The target is an MmyB-like transcription regulator ligand binding domain-containing protein from Actinomycetes, and the binder is a 63-residue minibinder.

Target sequence: MLRLLDRMADLPVLVLSAKGDVLAWNPLAAALQGDMSAWPRHRRNLIWQRFLGSSRCQVALDAGEDAARASVGTLRAAQARDPRDPDLVRLIDELRRGSTRFDELWKRRRSAAWRAAAKSVNHPALGTITLDCDVLLLPDGDQTVLMYSAEPGSSEAAALDLLRVTGLQRF

Starting binder sequence: MSRRRRREFRRNLRRLIRHMRSRWRRAQEALERDPDDEALRRLVEAYEEVLEIYEELYREYSQ

This is the structural model for those sequences.
């Protein structure tokens, strides 16, 4: 897994657990998302960020009902694999107590597939940018690799290259 | 790991390879129009590495 991150160094890459925890990221993902290593571990979760995060969340899945349902489906699948995982139990409890939208979707017991799609990312220096996101579900583990890219020649591609060349961090 | 999960992975990865090849082609075309653009050169190289990785994974899970 970590060898994959090293080989993809020129694009933003994240590695997620089966329940959406951010396990690893490359420097370009940190430049895009902010330094997540400084945050409590329970905030290093993309599903937590979608429903409970502040407006400063730099990684947003494609907004709307499909992405919210995919989050629920991800946690339902994680629950089926390990129903007694105490971190998963706490995550689900936090989401249900903290978000009426999550709780309603959870009670509906609807599963949804996630899809590769354009994603909006809010960046303090670059503003809101829209990126393509490849989703790679590794079959031997329960990890997911997210890789972001932009259309060649677009303003988004220029923004990513600026981050790559300068190593921009939040100022 | 089940045969179903391997088959689903291969199917999804084939889709990702096609998508990445399209991006690679468009980056190559952009670079041809501006050959001195170092950002496009880096992007073409990045896409080539990603394609190599995806194709290695595809072969690994085709057994």
């Amino acid at each position: 897994m970590l060898r994959l991150l090293d080989r993809m160094a020129d694009l933003p890459v994240l590695v997620l657990s089966a329940k959406g925890d951010v396990l690893a990221w490359n420097p370009l993902a940190a430049a895009l998302q902010g330094d997540m290593s400084a945050w409590p571990r329970h905030r290093r979760n993309l599903i937590w960020q979608r429903f409970l995060g502040s407006s400063r969340c730099q990684v947003a899945l494609d907004a709307g009902e499909d992405a919210a349902r995919a989050s629920v489906g991800t946690l339902r699948a994680a629950q089926a694999r390990d129903p007694r995982d105490p971190d998963l139990v706490r995550l689900i409890d936090e989401l249900r107590r903290g978000s009426t939208r999550f709780d309603e979707l959870w009670k509906r017991r609807r599963s949804a597939a996630w899809r590769a799609a354009a994603k909006s990312v809010n960046h303090p220096a670059l503003g809101t940018i829209t990126l393509d996101c490849d989703v790679l579900l590794l079959p031997d583990g329960d990890q997911t690799v997210l890789m972001y890219s932009a259309e060649p020649g677009s303003s988004e591609a220029a923004a990513l290259d600026l981050l790559r060349v300068t190593g921009l961090q939040r100022f | 790991m089940s045969r179903r999960r391997r088959r689903e992975f291969r199917r999804n990865l084939r889709r990702l390879i096609r998508h990445m090849r399209s991006r690679w082609r468009r980056a190559q075309e952009a670079l041809e129009r501006d050959p001195d653009d170092e950002a496009l050169r880096r992007l073409v190289e990045a896409y080539e590495e990603v394609l190599e990785i995806y194709e290695e994974l595809y072969r690994e899970y085709s057994q």

All structures, contacts and outcomes below were computed by a structure prediction model, not measured, and may not reflect real binding.

The first round made one substitution in the binder's second helix, Glu49→Ala, and the design ranked about the same as the starting one, which therefore stayed in place. Glu49 had formed a salt bridge with the target's Arg7; Ala49 only grazed that residue. Nearby, the binder's Ala46 picked up packing against the target's Leu11. The lost charge pair apparently mattered little, perhaps because the binder's Glu56 also paired with Arg7 in the starting design.

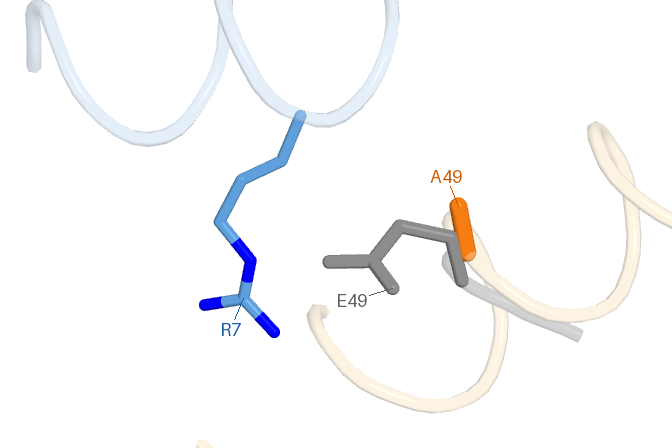
Close-up of Glu49→Ala beside the target's Arg7, with the old side chain in gray, the new one in orange and the target in blue. The close-ups each come from a single predicted structure, whose polar contacts are dashed; the discussion ignores those that don't recur across predictions.

The next round changed three residues of the binder's first helix, Phe9→Ala + Leu16→Phe + Arg23→Tyr, and ranked far worse than the starting design, which was kept. Before the change, Phe9 packed across the target's Leu136, Leu137, Leu138 and Pro139, Leu16 packed on Asp134, and Arg23 formed salt bridges with Asp132 and Asp134 and a hydrogen bond to Ser149. The model found no dependable placement for the variant, so its new contacts cannot be read. Losing the large aromatic ring of Phe9 from a greasy patch may have contributed, but the three effects cannot be separated.

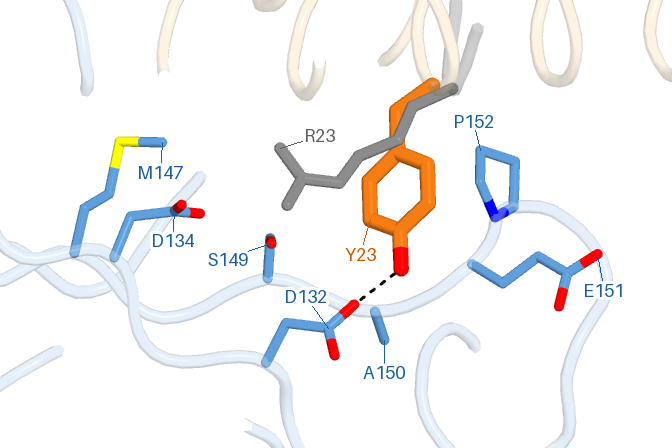
Close-up of Arg23→Tyr, with the target's Asp132, Asp134, Met147, Ser149, Ala150, Glu151 and Pro152.

Arg23→Tyr came up again in the third round, now as Arg23→Tyr + Ala27→Val + Glu49→His, and this combination also ranked far worse; the starting design remained the best so far. Here a placement was predicted. Tyr23 made a hydrogen bond to the target's Asp132 and packed on Glu151 and Pro152, but gave up both salt bridges and the hydrogen bond to Ser149. Val27 still packed on Pro152, as Ala27 had, and His49 exchanged the Arg7 salt bridge for a hydrogen bond to Asp10. Elsewhere the binder's Leu43, Tyr47 and Val50 each lost a packing contact. A neutral ring cannot replace arginine's charge beside two aspartates, which may be part of the cost.

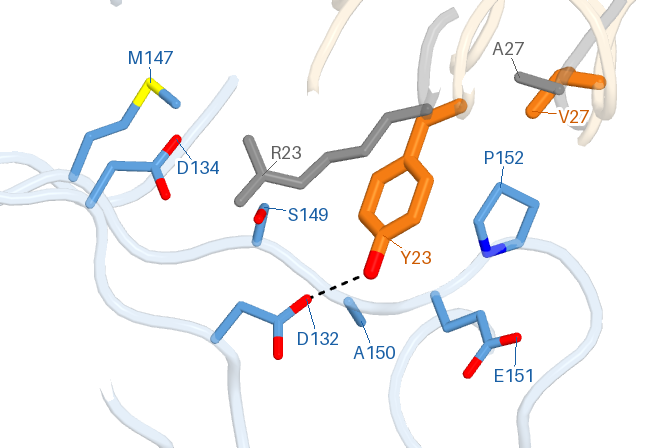
Close-up of Arg23→Tyr and Ala27→Val, with the target's Asp132, Asp134, Met147, Ser149, Ala150, Glu151 and Pro152.

A single substitution near the start of the second helix followed, Ala39→Glu. It outperformed the starting design in silico and became the best design so far. Ala39 had packed only on the target's Asp161, whereas Glu39 packed on both Ala158 and Asp161. The new side chain also brought a negative charge close to that of Asp161, which should be unfavorable. The likeliest reading is that the longer side chain's extra contact outweighed the repulsion.

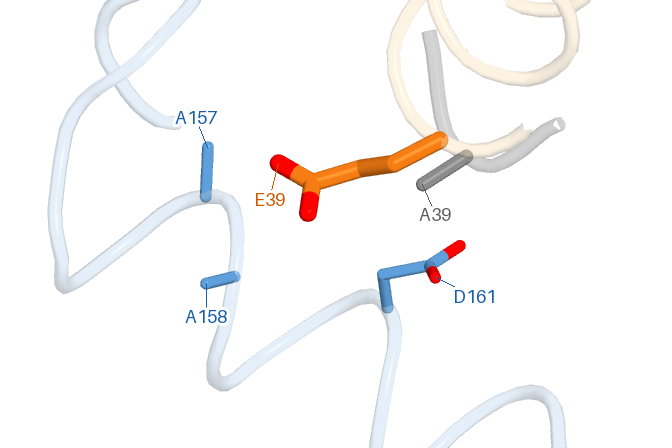
Close-up of Ala39→Glu, with the target's Ala157, Ala158 and Asp161.

Built on that design, the fifth round combined Arg23→Asp + Arg42→Phe + Glu49→Tyr + Val50→Asp, and it ranked far worse, so the Glu39 design was carried on. Arg23 had paired with the target's Asp132 and Asp134, Arg42 with Asp161, and Glu49 with Arg7, while Val50 had packed on Met8 and Met147. No trustworthy placement emerged for the variant. Asp23 would put a negative charge where the target already has two, a plausible source of harm, though any of the four changes could have contributed.

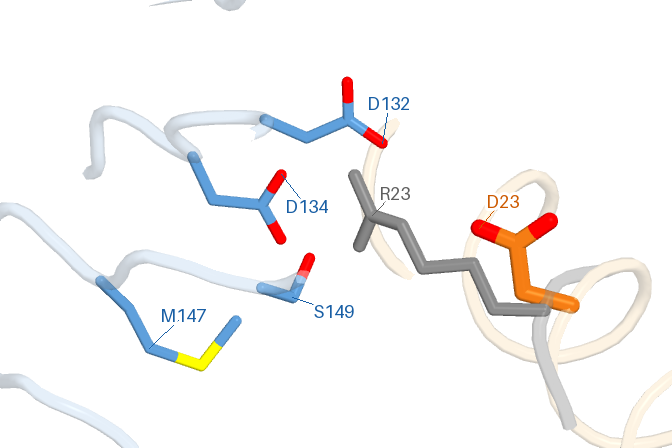
Close-up of Arg23→Asp, with the variant laid onto the earlier design's pose, near the target's Asp132, Asp134, Met147 and Ser149.

The sixth round also carried four substitutions, Asn12→Gln + His19→Lys + Glu45→Arg + Ile53→Val. It ranked better and replaced the Glu39 design as the best so far. In the first helix, Asn12 had reached the backbone of the target's Val135; Gln12 instead made a hydrogen bond to the backbone of Leu137 and packed on Leu136 and Leu137. His19 had no steady contact, whereas Lys19 formed salt bridges with Asp132 and Asp134. In the second helix, residue 45 touched nothing steadily before or after, and Val53 kept its predecessor's packing on Arg7 and Met8 while adding Leu4. Glu49 lost its salt bridge with Arg7 and now sat near the like-charged Asp10. Lysine's positive charge suits the paired aspartates, but the gain belongs to the set.

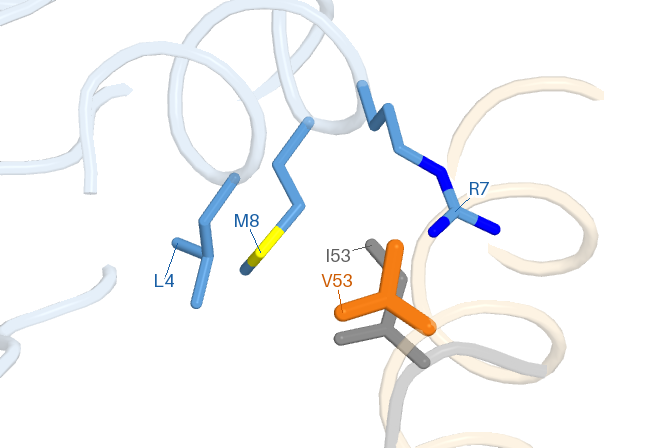
Close-up of Ile53→Val, with the target's Leu4, Arg7 and Met8.

Next came Leu43→Phe in the second helix, which left the ranking essentially unchanged, so the best design so far stood. Leu43 packed on the target's Pro152; the larger Phe43 also covered Glu151 and Ala157. The binder's Arg5 and Arg23 gained contacts as well, but Ala27 lost its packing on Pro152. The contacts do not clearly explain why this broader coverage brought no predicted benefit.

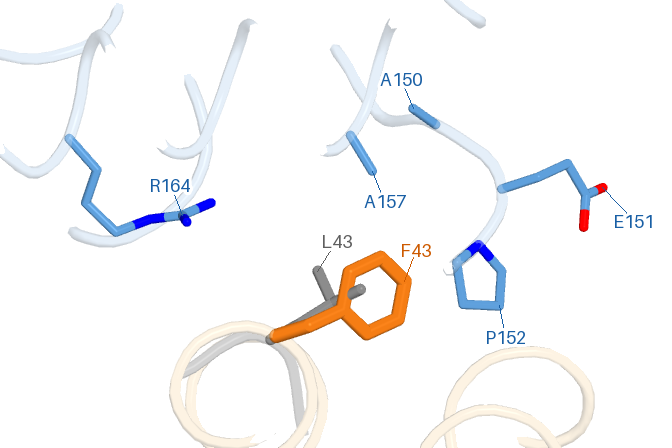
Close-up of Leu43→Phe, with the target's Ala150, Glu151, Pro152, Ala157 and Arg164.

In the eighth round, Asp37→Asn altered the loop between the two helices, and the design ranked level with the best so far, which was retained. Neither side chain made a steady contact with the target. Removing a negative charge here therefore seems to have had little bearing on the interface.

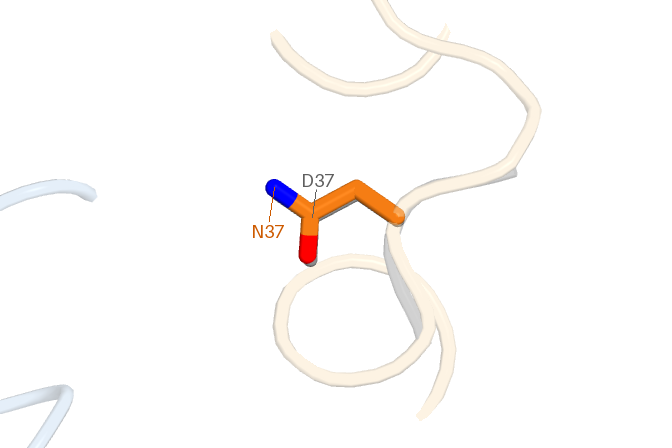
Close-up of Asp37→Asn, with no target residue close enough to be drawn.

Position 49 returned in the ninth round with Glu49→Gln, again with no real change in rank and no new best. Glu49 now lay near the target's Asp10, two negative charges side by side; Gln49 made a hydrogen bond to Asp10 instead. The binder's Glu52 also gained a salt bridge with Arg7. Relieving the repulsion looks sensible chemically, yet it was not expected to improve the design.

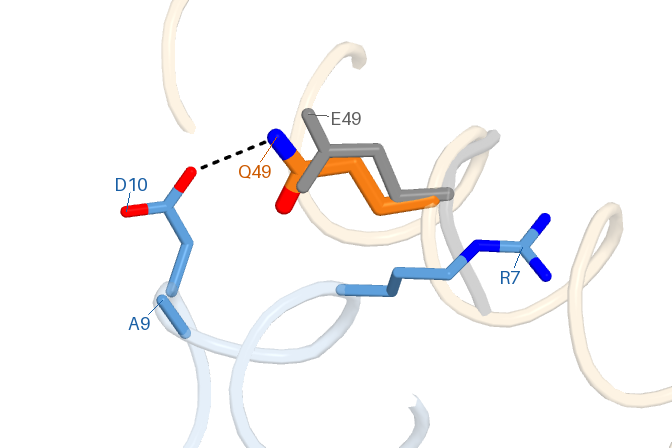
Close-up of Glu49→Gln, with the target's Arg7, Ala9 and Asp10.

Arg5→Met, in the first helix, was the tenth round's only substitution, and it too ranked about the same; the best design so far was unchanged. Arg5 made only slight contact with the target's Pro139, while Met5 packed against it. Trading charge for a flexible greasy side chain suits a proline surface, but at this position the added contact evidently counted for little.

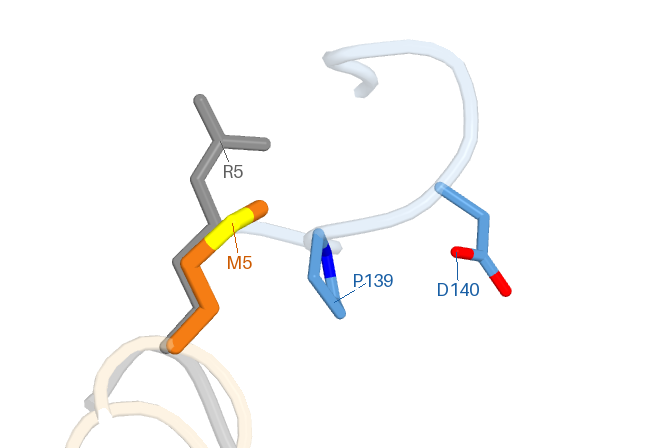
Close-up of Arg5→Met, with the target's Pro139 and Asp140.

The eleventh round put a greasy side chain at position 49, Glu49→Met, and the outcome was once more a near tie that left the best design in place. Met49 packed on the target's Arg7 rather than sitting near Asp10, and the binder's Glu52 again formed a salt bridge with Arg7. Alanine, glutamine and methionine had now each been tried alone here without a clear effect, suggesting that this position tolerates varied chemistry.

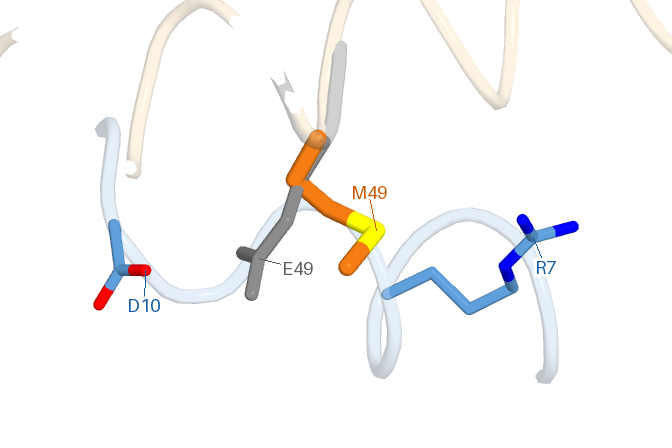
Close-up of Glu49→Met, with the target's Arg7 and Asp10.

Arg23→Gln, tested alone in the twelfth round, ranked about the same as the best design so far, which was kept. In that design Arg23 packed on the target's Asp132 and Ala150, formed salt bridges with Asp132 and Glu151, and made a hydrogen bond to Ser149. Gln23 retained only the last of these, and the binder's Met20 lost its packing on Met147. The kept hydrogen bond may have softened the loss of charge.

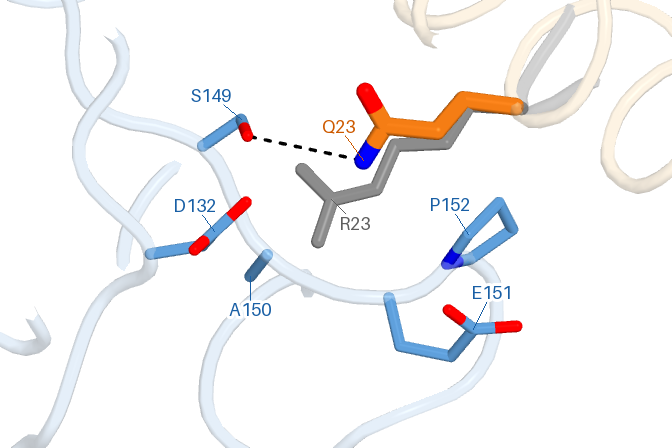
Close-up of Arg23→Gln, with the target's Asp132, Ser149, Ala150, Glu151 and Pro152.

The thirteenth round joined Leu16→Thr + Ala46→Lys + Val53→Glu and ranked far worse, leaving the best design so far untouched. Leu16 had packed on the target's Asp134 and Leu136; the smaller, polar Thr16 made only marginal contact with Asp134 and Met147. Lys46 packed on Asp10 and Leu11. Glu53 gained salt bridges with Arg3 and Arg7 but lost Val53's packing on Met8. The weakened greasy packing is a possible cause, though no single change can be blamed.

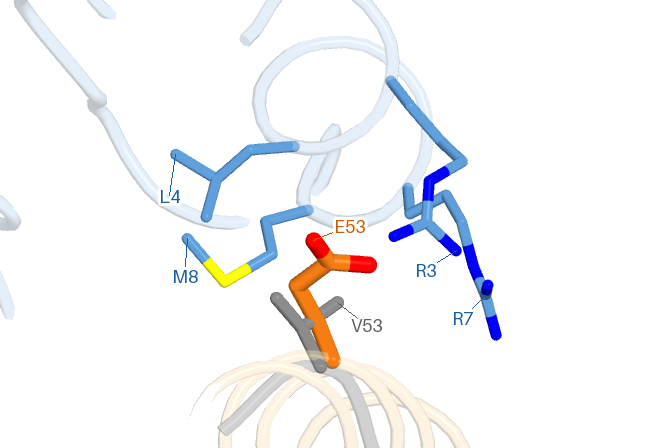
Close-up of Val53→Glu, with the target's Arg3, Leu4, Arg7 and Met8.

Three first-helix substitutions made up the fourteenth round, Arg5→Gln + Met20→Asn + Ala30→Leu, and the result ranked better, becoming the new best design so far. Gln5 had no steady contact, little different from Arg5's slight one. Met20 had packed on the target's Met147, whereas Asn20 made a hydrogen bond to Asp134. Ala30 had touched nothing steadily, but Leu30 packed on Pro152. Around them, Arg23 exchanged a salt bridge with Glu151 for one with Asp134, and Arg26 lost its salt bridge with Glu151 but packed on Pro152. Leucine's larger greasy surface fits a proline well, yet the improvement can be assigned only to the combination.

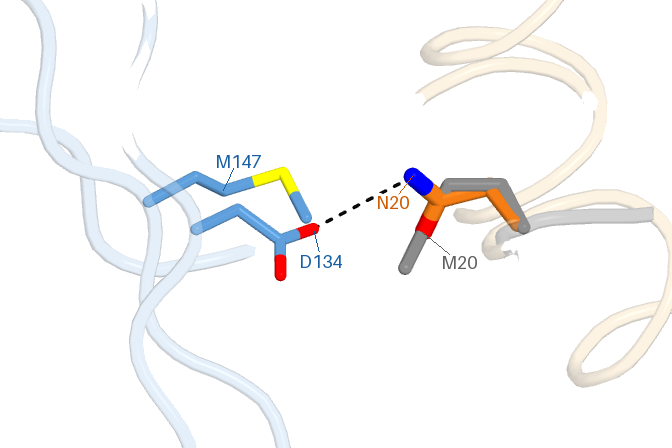
Close-up of Met20→Asn, with the target's Asp134 and Met147.

On this new background, the fifteenth round made Arg15→Tyr + Lys19→Glu + Ala46→Ser + Glu56→Val, which ranked far worse and was not carried forward. The whole predicted pose shifted. Residue 15 had no steady contact in either version. Lys19 had paired with the target's Asp134, but Glu19 only skimmed Gln143. Ser46 left Asp10 for a faint contact with Leu138 and Pro139, and Val56 packed on Met8 after losing Glu56's salt bridge with Arg7. Reversing the charge at position 19, and removing it at 56, may each have hurt.

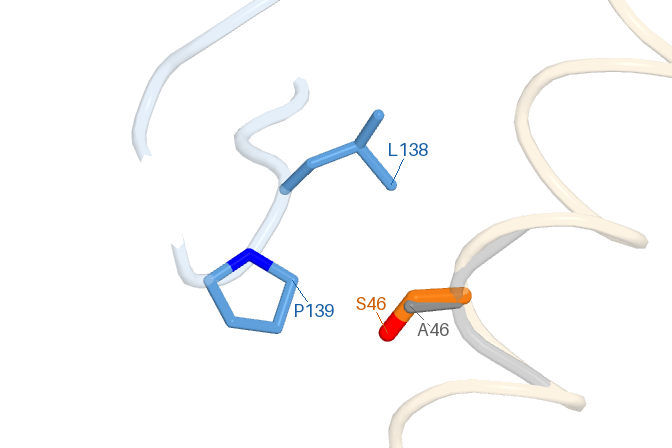
Close-up of Ala46→Ser, with the old binder laid onto the new pose, near the target's Leu138 and Pro139.

Val50→Trp, a lone substitution in the second helix, ranked worse in the sixteenth round, and the best design so far held. Val50 packed on the target's Met8 and Met147. Trp50 kept Met8 and added Asp10 and Leu11, but lost Met147. Meanwhile Asn20 lost its hydrogen bond to Asp134, and Glu39 lost one to the backbone of Ala158, despite new salt bridges from Lys19 and Arg23. Tryptophan is much bulkier than valine, and may have disturbed the fit around it.

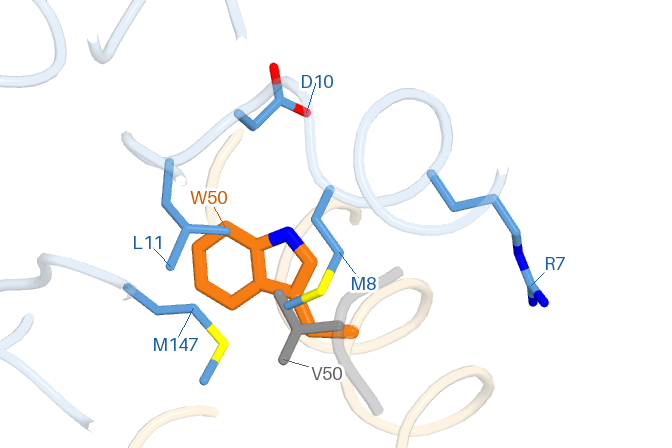
Close-up of Val50→Trp, with the target's Arg7, Met8, Asp10, Leu11 and Met147.

The seventeenth round combined Leu13→Ile + Arg15→Phe + Arg23→Tyr + Glu56→Arg and ranked worse than the best design so far, which stayed. Ile13 packed on the target's Leu136 just as Leu13 had, and residue 15 again made no steady contact. Tyr23 lost the salt bridge with Asp134 and the hydrogen bond to Ser149, gaining a hydrogen bond to Asp132 and packing on Ala150, Glu151 and Pro152. Arg56 replaced a salt bridge with like charges facing each other at Arg7, a likely penalty, though its share is unknown.

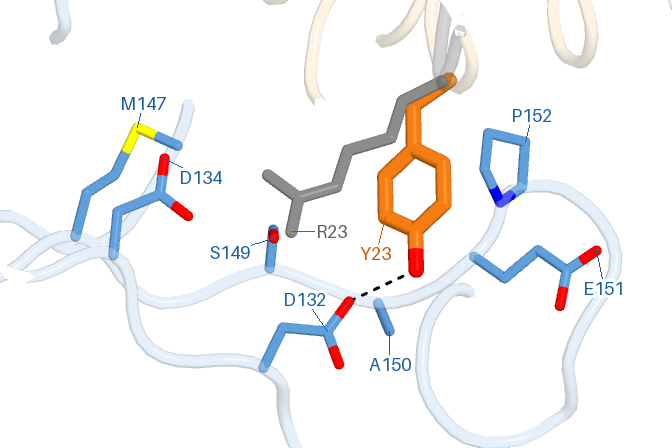
Close-up of Arg23→Tyr, with the target's Asp132, Asp134, Met147, Ser149, Ala150, Glu151 and Pro152.

The rounds ended there, so the overall best was the fourteenth-round design, carrying Gln5, Gln12, Lys19, Asn20, Leu30, Glu39, Arg45 and Val53. It ranked far better than the starting design, and its interface was predicted with confidence.

Best binder sequence: MSRRQRREFRRQLRRLIRKNRSRWRRAQELLERDPDDEELRRLVRAYEEVLEVYEELYREYSQ

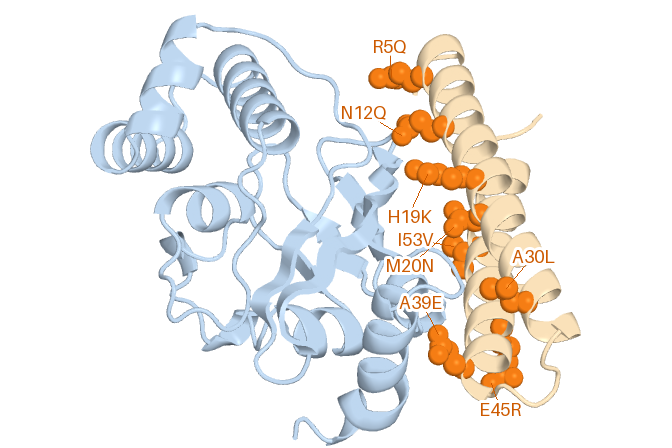
The whole final complex, with the target in pale blue, the binder in pale orange and the side chains that differ from the starting design as orange spheres.

Taken together, the predictions favor a binder whose first helix lays greasy side chains along the target's Leu136 to Pro139 stretch, as Phe9, Leu13 and Leu16 do, with Gln12 adding a hydrogen bond to the backbone there. Beside Asp132 and Asp134, they favor positive or polar side chains: Lys19 and Asn20 arrived in improved designs, though always with other changes. Arg23 fits the same pattern, and glutamine served about equally well there, while tyrosine and aspartate appeared only in combinations that ranked worse. Around Pro152, Ala27, Leu30 and Leu43 supply packing, and phenylalanine at 43 was tolerated without gain.

In the second helix, the clearest single lesson is Glu39, whose longer side chain was expected to help against Ala158 and Asp161. Val50 and Val53 suit the greasy contacts around Met8: tryptophan at 50 was predicted to hurt on its own, and acidic residues at either position appeared only in much worse combinations. Glu56 suits Arg7, and both designs that replaced it ranked worse, again alongside other changes. Position 49 is forgiving, as are 5 and 37 for the substitutions tried alone. What the predictions most consistently advise against is stripping several of these contacts at once, especially by placing negative charge near the aspartates or trimming the greasy residues of the first helix.